# Shaping a minibinder for a sulfur carrier protein

How can a helical protein grip a surface that mixes greasy side chains, scattered charges and exposed backbone? Nonpolar groups benefit from being covered, while polar groups need new partners when they lose their water. This site poses both demands, on the molybdopterin synthase sulfur carrier subunit from Singulisphaera.

Target sequence: MQLTIRLFALAKQKAGRPEITLELPESATVAHLRQEIARTCPELAPLVSSLMVAINSEYADDQRSIKAGEEIALIPPVSGGTPLDQRNPQTLTSLPSRF

Starting binder, 94 residues: SEEEALESFLEPLEYNIRQRGRREGEERAERVEKLIRRIYRRIREYRREYPDDPKAFFRAVIRLMRRVVEKYPKLRKFFERREEQMEAYIERQQ

The predicted pose of the binder on its target:
Amino acid sequence: MQLTIRLFALAKQKAGRPEITLELPESATVAHLRQEIARTCPELAPLVSSLMVAINSEYADDQRSIKAGEEIALIPPVSGGTPLDQRNPQTLTSLPSRF
Amino acid sequence: SEEEALESFLEPLEYNIRQRGRREGEERAERVEKLIRRIYRRIREYRREYPDDPKAFFRAVIRLMRRVVEKYPKLRKFFERREEQMEAYIERQQ
């Protein structure tokens, strides 16, 4: 089954895009999803264990089975910034303020 | 930064509110976009009201979003988790 995964904040920044698409067997779990993300999007591999997974706007544990067509998102914790050691060390960036 | 914390708190909530509106049709989706514009307008007002009190600013934002999420009962648990994380962030900034 093909899945589209919505990304936010640091995860979106590291992937360079707001969504990723990947393939999993039918009835794969959130744990399988984390493994596949780490394999297919290496930029996210250091983060994937710390990201919460939401399915249909509800947080899901690693044993939750995924069905085709479900809305899947990776939710980083609320954070005031990216430490330098988790970013390109030559870049000190501030996000443009929408607020 | 405070702006990054605010973005990390709001962005997933904003997305989920939009997804609820899209599932209910284009008229509802349009109302959701107007709601989101009002939310950001109110947040800019709070920033002007509490320029030197970040804790009061973030508390006002949390209260605003709590009222908004009451319209979306399916997001209550999702919001409560975001709220907990924002509260913890605020406490660390002391």
């Amino acid at each position: 089954m093909q899945l589209t995964i919505r990304l936010f904040a640091l995860a979106k920044q590291k992937a360079g895009r707001p969504e990723i698409t990947l393939e999993l067997p039918e009835s794969a779990t959130v744990a399988h999803l984390r493994q596949e993300i780490a394999r297919t999007c290496p930029e996210l591999a250091p983060l994937v264990s710390s990201l919460m997974v939401a399915i249909n706007s509800e947080y899901a544990d690693d044993q939750r089975s995924i069905k085709a067509g479900e809305e899947i998102a990776l939710i980083p914790p609320v954070s005031g910034g990216t430490p330098l050691d988790q970013r390109n060390p030559q870049t000190l960036t501030s996000l443009p303020s929408r607020f | 930064s405070e702006e990054e914390a605010l973005e990390s708190f709001l962005e997933p909530l904003e997305y989920n509110i939009r997804q609820r509106g899209r599932r209910e049709g284009e008229e509802r989706a349009e109302r959701v976009e107007k709601l989101i514009r009002r939310i950001y307008r109110r947040i800019r007002e709070y920033r002007r009201e509490y320029p030197d009190d970040p804790k009061a600013f973030f508390r006002a934002v949390i209260r605003l979003m709590r009222r908004v999420v009451e319209k979306y009962p399916k997001l209550r648990k999702f919001f409560e988790r975001r709220e907990e994380q924002m509260e913890a962030y605020i406490e660390r900034q002391q």

All structures and outcomes here come from computational prediction, and none has been confirmed by experiment. Each round is made on the running best and compared with it. Residues belong to the binder unless marked as the target's.

## Round 1

Q: What does Glu4Gln + Tyr15Arg do in helix 1?

A: It is predicted to be strongly deleterious. Glu4 lies against target Gly80, and Tyr15 against target Arg6 and Phe8, but the variant cannot be placed reliably. Trading a ring for a positive charge near a target arginine may be costly, though either replacement could be responsible.

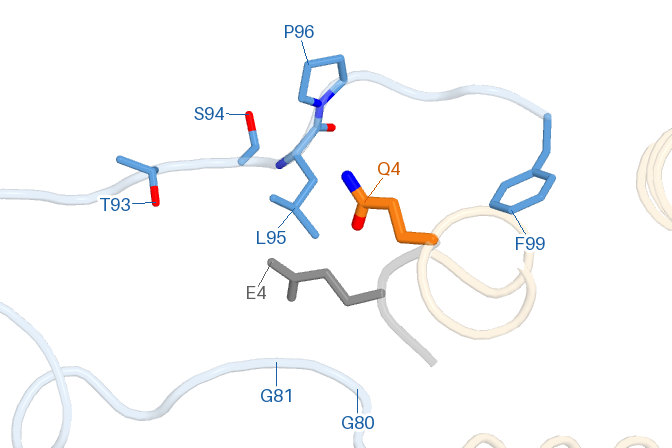
Glu4Gln overlaid on the earlier pose near target Gly80 and Gly81, with the old side chain gray, the new one orange and target residues blue. Throughout, dashed lines are the polar contacts of just the one model drawn; the text goes by what most predictions agree on, which may be fewer bonds.

## Round 2

Q: How does Glu14Asp + Gln19Val + Phe78Arg fare?

A: The modelled interaction gets much weaker, with no dependable pose. Glu14 normally forms a salt bridge with target Arg98, and Gln19 only grazes target Glu71. Phe78, in helix 4, covers target Tyr59 and Ile75, a largely nonpolar patch that probably suits arginine poorly.

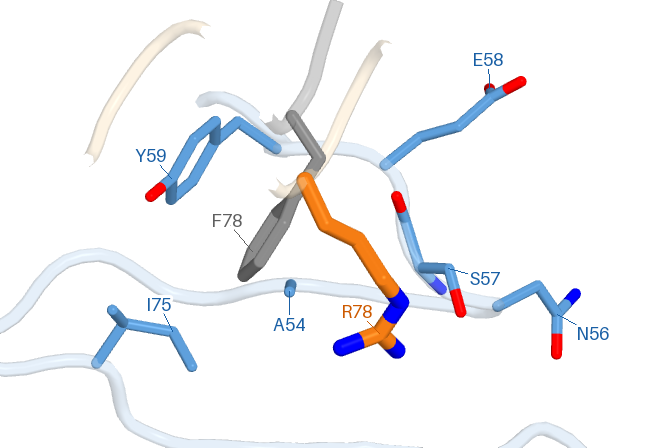
Phe78Arg overlaid on the earlier pose near target Tyr59 and Ile75.

## Round 3

Q: What follows from Ser1Gln + Phe9Val, near the binder's N-terminus?

A: Predicted binding is sharply reduced, and the docking is uncertain. Ser1 bonds to target Gly80 backbone to backbone, which glutamine could also do in principle. Phe9 rests on target Val78, so shrinking it may leave a gap.

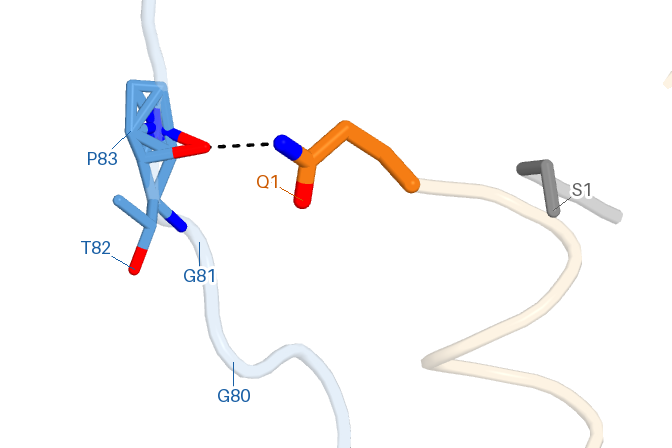
Ser1Gln near target Gly80 and Gly81.

## Round 4

Q: What happens when Gln85Leu + Met86Gln moves a polar group along helix 4?

A: The variant badly underperforms in silico and finds no convincing pose. Both original residues touch target Val78, and Gln85 also hydrogen bonds to its backbone and contacts target Pro77. Leucine's side chain cannot make that bond, while glutamine at 86 offers less nonpolar surface.

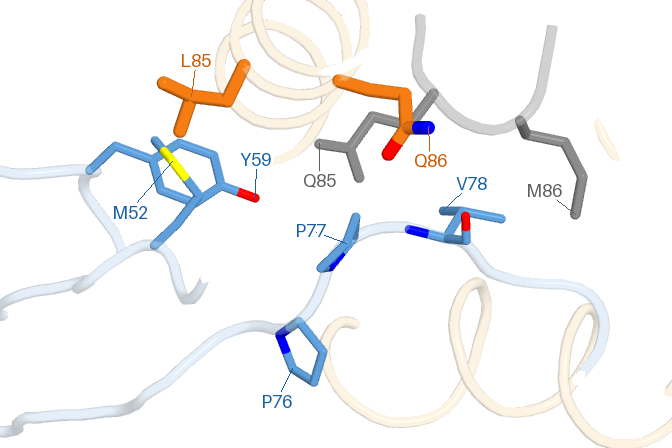
Gln85Leu + Met86Gln overlaid on the earlier pose near target Pro77 and Val78.

## Round 5

Q: What is the effect of Glu4His + Glu11Val + Arg82Phe?

A: It is predicted to be very harmful, leaving the binder's position unresolved. Besides altering the neighbor of target Gly80, it removes useful polar groups. Glu11 pairs with target Lys12 and the backbone of target Ala9, and Arg82 bonds to the backbone of target Pro76. Valine and phenylalanine cannot supply those side-chain bonds.

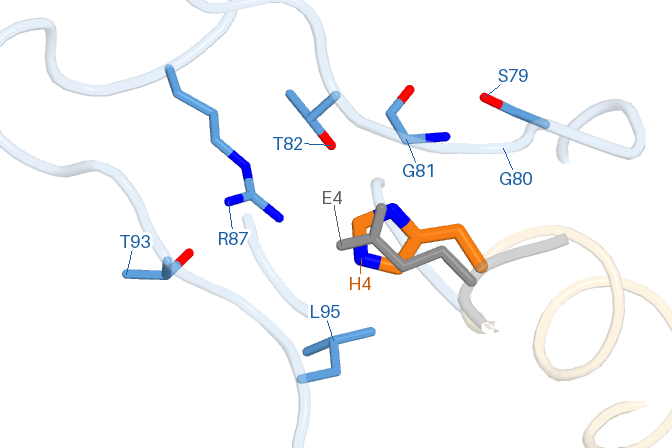
Glu4His overlaid on the earlier pose near target Ser79, Gly80 and Gly81.

## Round 6

Q: How does the more hydrophobic Glu3Val + Glu7Ile compare?

A: The modelled interaction gets far weaker. Both glutamates only brush the target's tail, whereas Val3 meets target Gln90, Leu95 and Pro96, and Ile7 meets target Phe99. Elsewhere some contacts form, but Glu11 loses its bond to target Ala9 and Phe78 leaves target Tyr59. Those losses may outweigh the added packing.

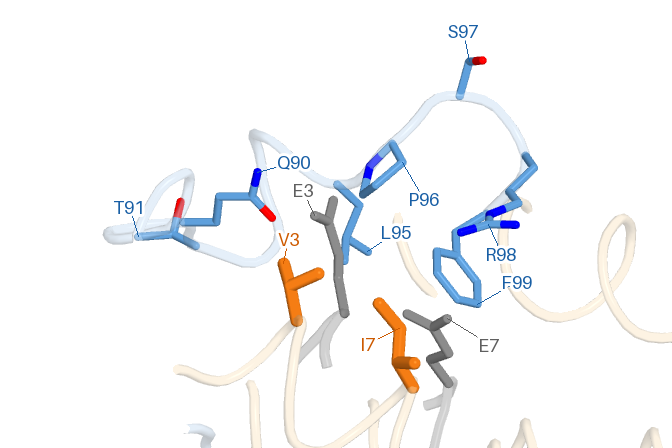
Glu3Val + Glu7Ile near target Leu95, Pro96 and Phe99.

## Round 7

Q: What does Ala5Asn + Gln85Tyr bring?

A: Predicted binding is greatly reduced, and no trustworthy complex emerges. Ala5 shares a backbone hydrogen bond with target Ser79, and Gln85 bonds to the backbone of target Val78. Larger side chains could crowd this close approach to the target's loop.

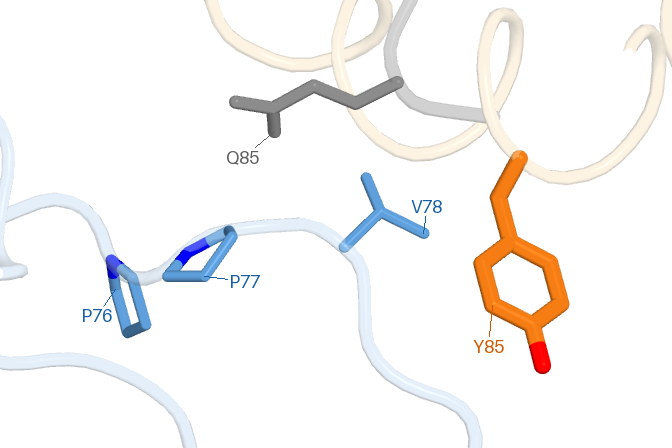
Gln85Tyr overlaid on the earlier pose near target Pro77 and Val78.

## Round 8

Q: How does the binder respond to Glu4Arg + Tyr89Leu?

A: It underperforms in silico by a wide margin. Arg4 still touches target Gly80, while position 89 shifts from that glycine to target Ser79. Ser8 gains contact with target Val78, but the Ala5 bond to target Ser79, the Glu11 bond to target Ala9 and Arg82's packing on target Ile75 disappear, suggesting a poorer seat.

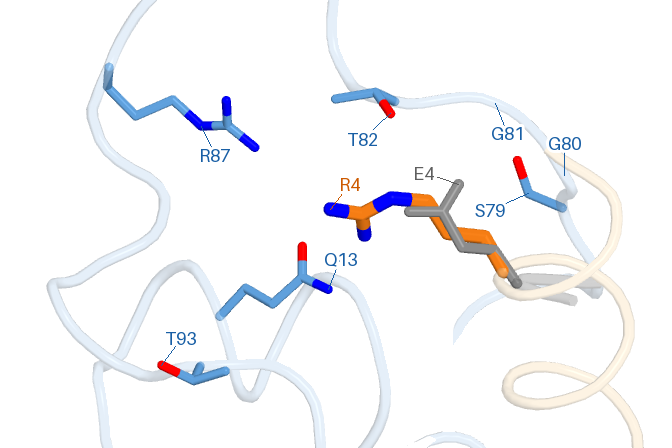
Glu4Arg near target Gln13, Ser79 and Gly80.

## Round 9

Q: What comes of Ala5Lys + Phe9Gln + Tyr89Gln?

A: The set is predicted to be highly deleterious, and the pose becomes unreliable. The original residues meet target Ser79, Val78 and Gly80, respectively. Replacing a methyl group and two rings with flexible polar chains plausibly dismantles the cradle around that loop.

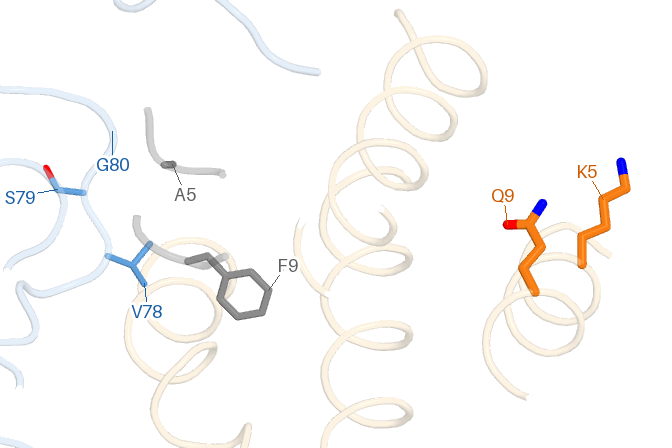
Phe9Gln + Ala5Lys overlaid on the earlier pose near target Val78, Ser79 and Gly80.

## Round 10

Q: What does Phe78Glu + Gln85Val do in helix 4?

A: The modelled interaction gets much weaker, with no clear docking arrangement. Glutamate would put a charge where Phe78 covers target Tyr59 and Ile75, and valine cannot reproduce Gln85's bond to target Val78. Either could explain the result.

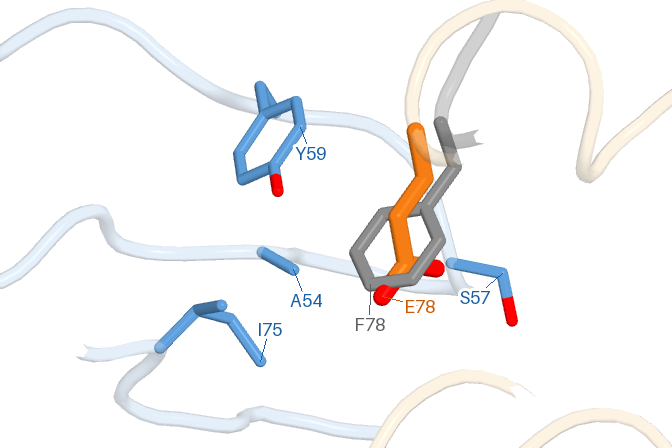
Phe78Glu overlaid on the earlier pose near target Tyr59 and Ile75.

## Round 11

Q: How do the aromatic replacements Arg23Phe + Arg44Tyr fare?

A: They are predicted to be very harmful. Arg23 only skims target Glu71, while Arg44, in helix 2, lies against target Phe99. Neither new ring keeps a stable target contact. Arginine's flat, positive tip may suit Phe99 better than tyrosine does.

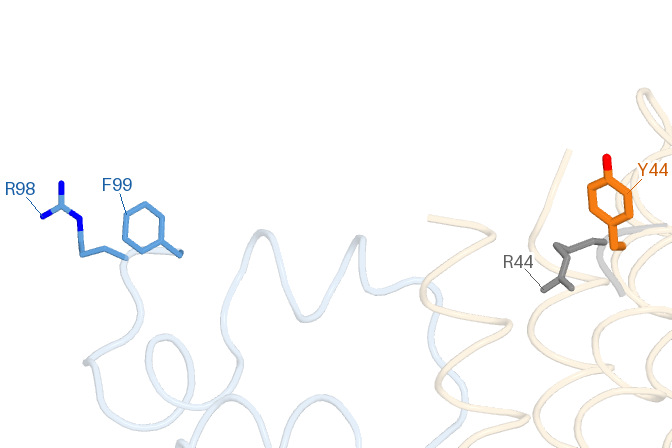
Arg44Tyr near target Arg98 and Phe99.

## Round 12

Q: What is the result of Ser1Thr + Arg44Lys + Lys74Glu?

A: Predicted binding is markedly reduced. Thr1 keeps the backbone bond to target Gly80, and Gln85 gains target Met52. Glu74 gives up a marginal contact with target Ser57, and Lys44 loses target Phe99. Charge alone may be insufficient at 44, though these modest changes hardly explain so large a drop.

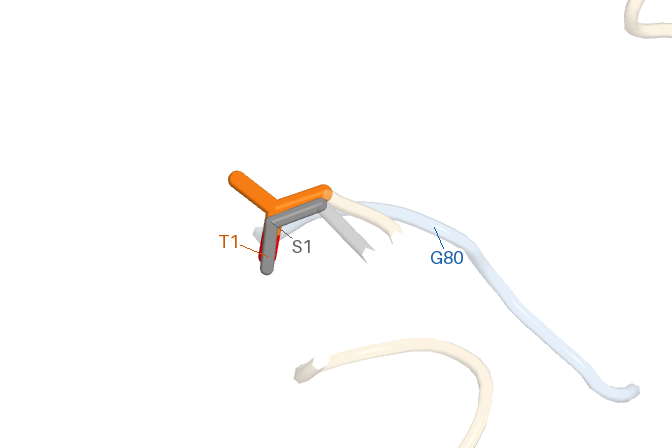
Ser1Thr beside target Gly80.

## Round 13

Q: What happens with Tyr15Trp + Asn16Ala + Gln85Glu?

A: The combination is predicted to be beneficial and becomes the running best. Where tyrosine touches target Arg6 and Phe8, Trp15 spreads across target Phe8, Ala54, Ser57, Glu71, Ile72 and Ala73. Ala16 gives up the hydrogen bond to target Ser57, perhaps making room. Glu85 preserves glutamine's packing and its bond to target Val78.

Glu11 also trades its bond to target Ala9 for a salt bridge with target Arg98, and Arg23 bonds to target Asn56. The larger ring's coverage is an attractive explanation, but its contribution is not isolated.

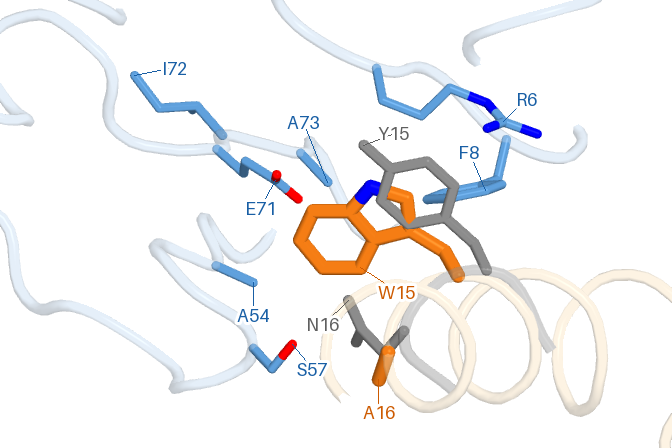
Tyr15Trp + Asn16Ala near target Phe8, Ala54, Ser57 and Ala73.

## Round 14

Q: How does Glu7Leu + Tyr89Phe compare with this running best?

A: The modelled interaction gets stronger, and both replacements are carried forward. Glu7 touches target Phe99, and leucine adds target Leu95 and Pro96, a good chemical match. Phe89 keeps target Val78 and exchanges Gly80 for Ser79, suggesting that the hydroxyl is dispensable. Elsewhere, Glu4 gains a bond to the backbone of target Leu10 as Ser8 loses one to target Ser79.

Given round 6, which includes isoleucine at 7, side-chain shape or the accompanying changes probably matter too.

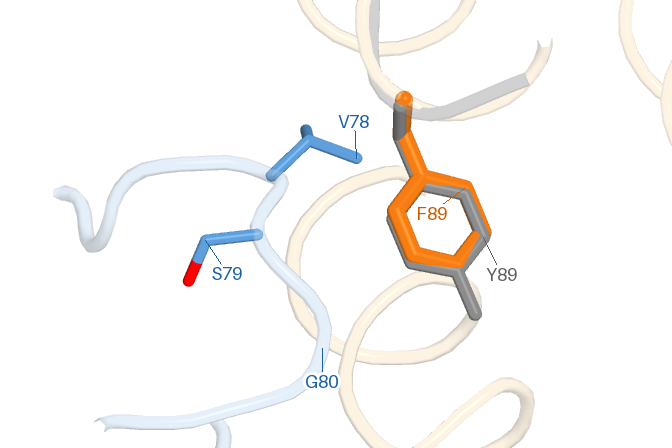
Tyr89Phe near target Val78, Ser79 and Gly80.

## Round 15

Q: What does Glu4Lys + Arg81Met do?

A: Predicted binding is steeply reduced. Glu4 bonds to target Leu10 and packs against it and target Gly80, whereas Lys4 only brushes target Leu10 and Gln13. Met81 retains arginine's contact with target Tyr59, but Arg22 loses its salt bridge with target Glu71. The looser fit at 4 may contribute.

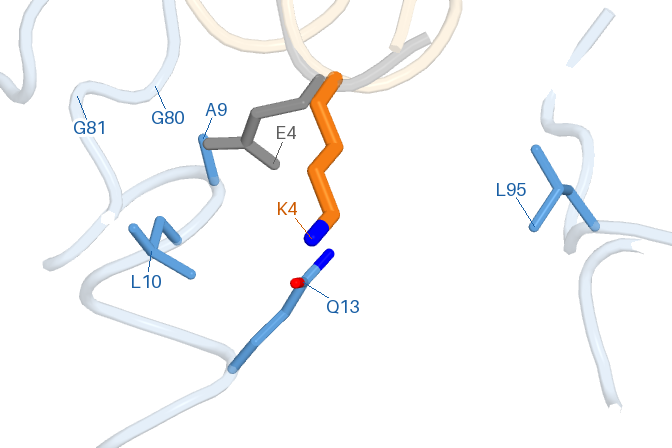
Glu4Lys near target Leu10, Gln13 and Gly80.

## Round 16

Q: What follows from Ile43Phe + Phe78His?

A: The pair underperforms heavily in silico. Position 43 still touches target Phe99, but His78 leaves target Ser57, Tyr59 and Ile75 for Met52. Despite some new contacts, helix 1 loses bonds to the backbone of target Ala9 and Leu10. As with arginine and glutamate, a more polar residue at 78 seems a poor substitute.

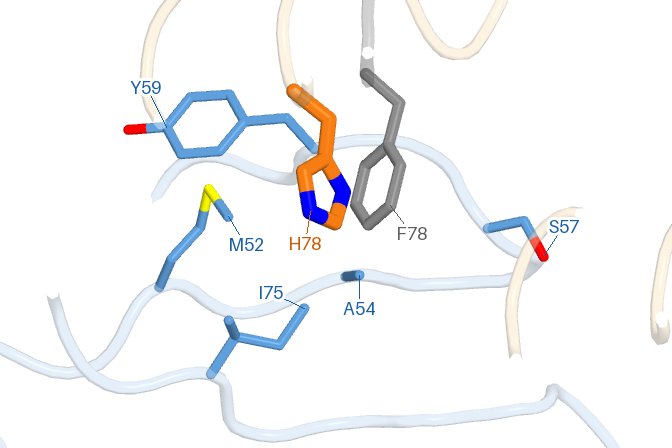
Phe78His near target Met52, Tyr59 and Ile75.

## Round 17

Q: What is the effect of Glu4Leu + Gln19Arg?

A: The variant outperforms the running best in silico and takes its place. Leu4 forgoes the hydrogen bond to target Leu10 but packs against target Ala9, Leu10 and Gly80. Gln19 merely touches target Glu71, whereas Arg19 forms a salt bridge with it and reaches target Asn56. Some contacts with the target's tail lapse. Nonpolar packing and charge pairing could both help.

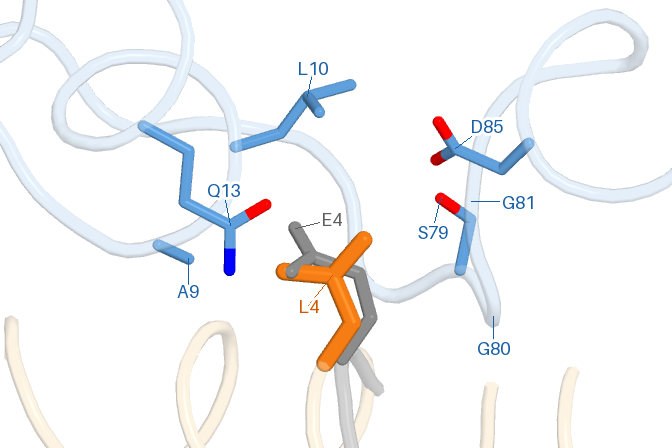
Glu4Leu near target Ala9, Leu10 and Gly80.

## Round 18

Q: How does Leu10Ser + Arg22Lys fare?

A: It is predicted to be harmful and is not kept. The binder's Leu10 packs on target Phe99 and Arg22 pairs with target Glu71, but neither replacement holds a lasting contact. Serine is probably too small and polar, and lysine may lack arginine's reach.

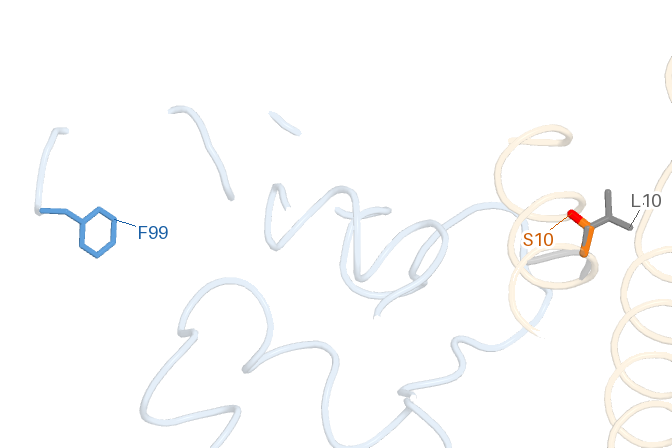
Leu10Ser near target Phe99.

## What this target wants

The overall best comes from round 17 and carries Glu4Leu + Glu7Leu + Tyr15Trp + Asn16Ala + Gln19Arg + Gln85Glu + Tyr89Phe. It far outperforms the starting binder in silico, with a confidently modelled interface.

Final sequence: SEELALLSFLEPLEWAIRRRGRREGEERAERVEKLIRRIYRRIREYRREYPDDPKAFFRAVIRLMRRVVEKYPKLRKFFERREEEMEAFIERQQ

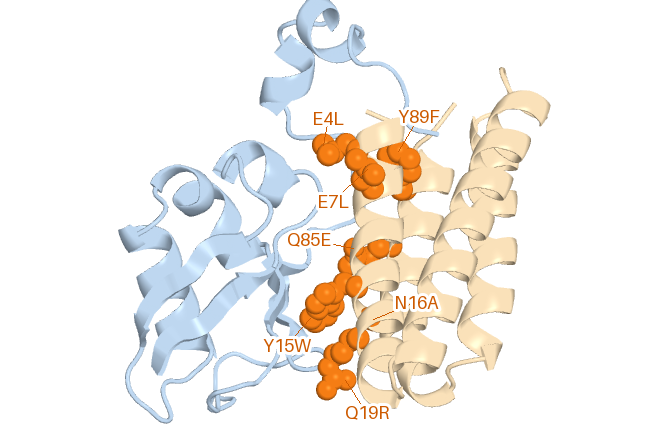
The final complex, with the target pale blue, the binder pale orange and side chains that differ from the start as orange spheres.

Every round combines replacements, so preferences at single positions remain inferences. The predictions favor a broad aromatic at 15 across target Phe8, Ala54 and Ala73, phenylalanine at 78 against target Tyr59, and another at 89 along target Val78 to Gly80. They favor leucine at 4 beside target Ala9 and Leu10, and leucines at 6, 7 and 10 around target Phe99, joined by Tyr40, Ile43 and Arg44.

Among polar groups, they favor arginines at 19 and 22 for target Glu71, Glu11 for target Lys12, and Arg82 and Glu85 for the backbone of target Pro76 and Val78. Ser1 and Ala5 hold the same loop through their own backbones.

The predictions argue against polar residues at 78, positive charge at 4, bulk at 5, shrinking Phe9 or Leu10, and hydrophobic residues at 85. They also caution against assuming that lysine can stand in for arginine, or that extra nonpolar contact makes up for lost hydrogen bonds elsewhere.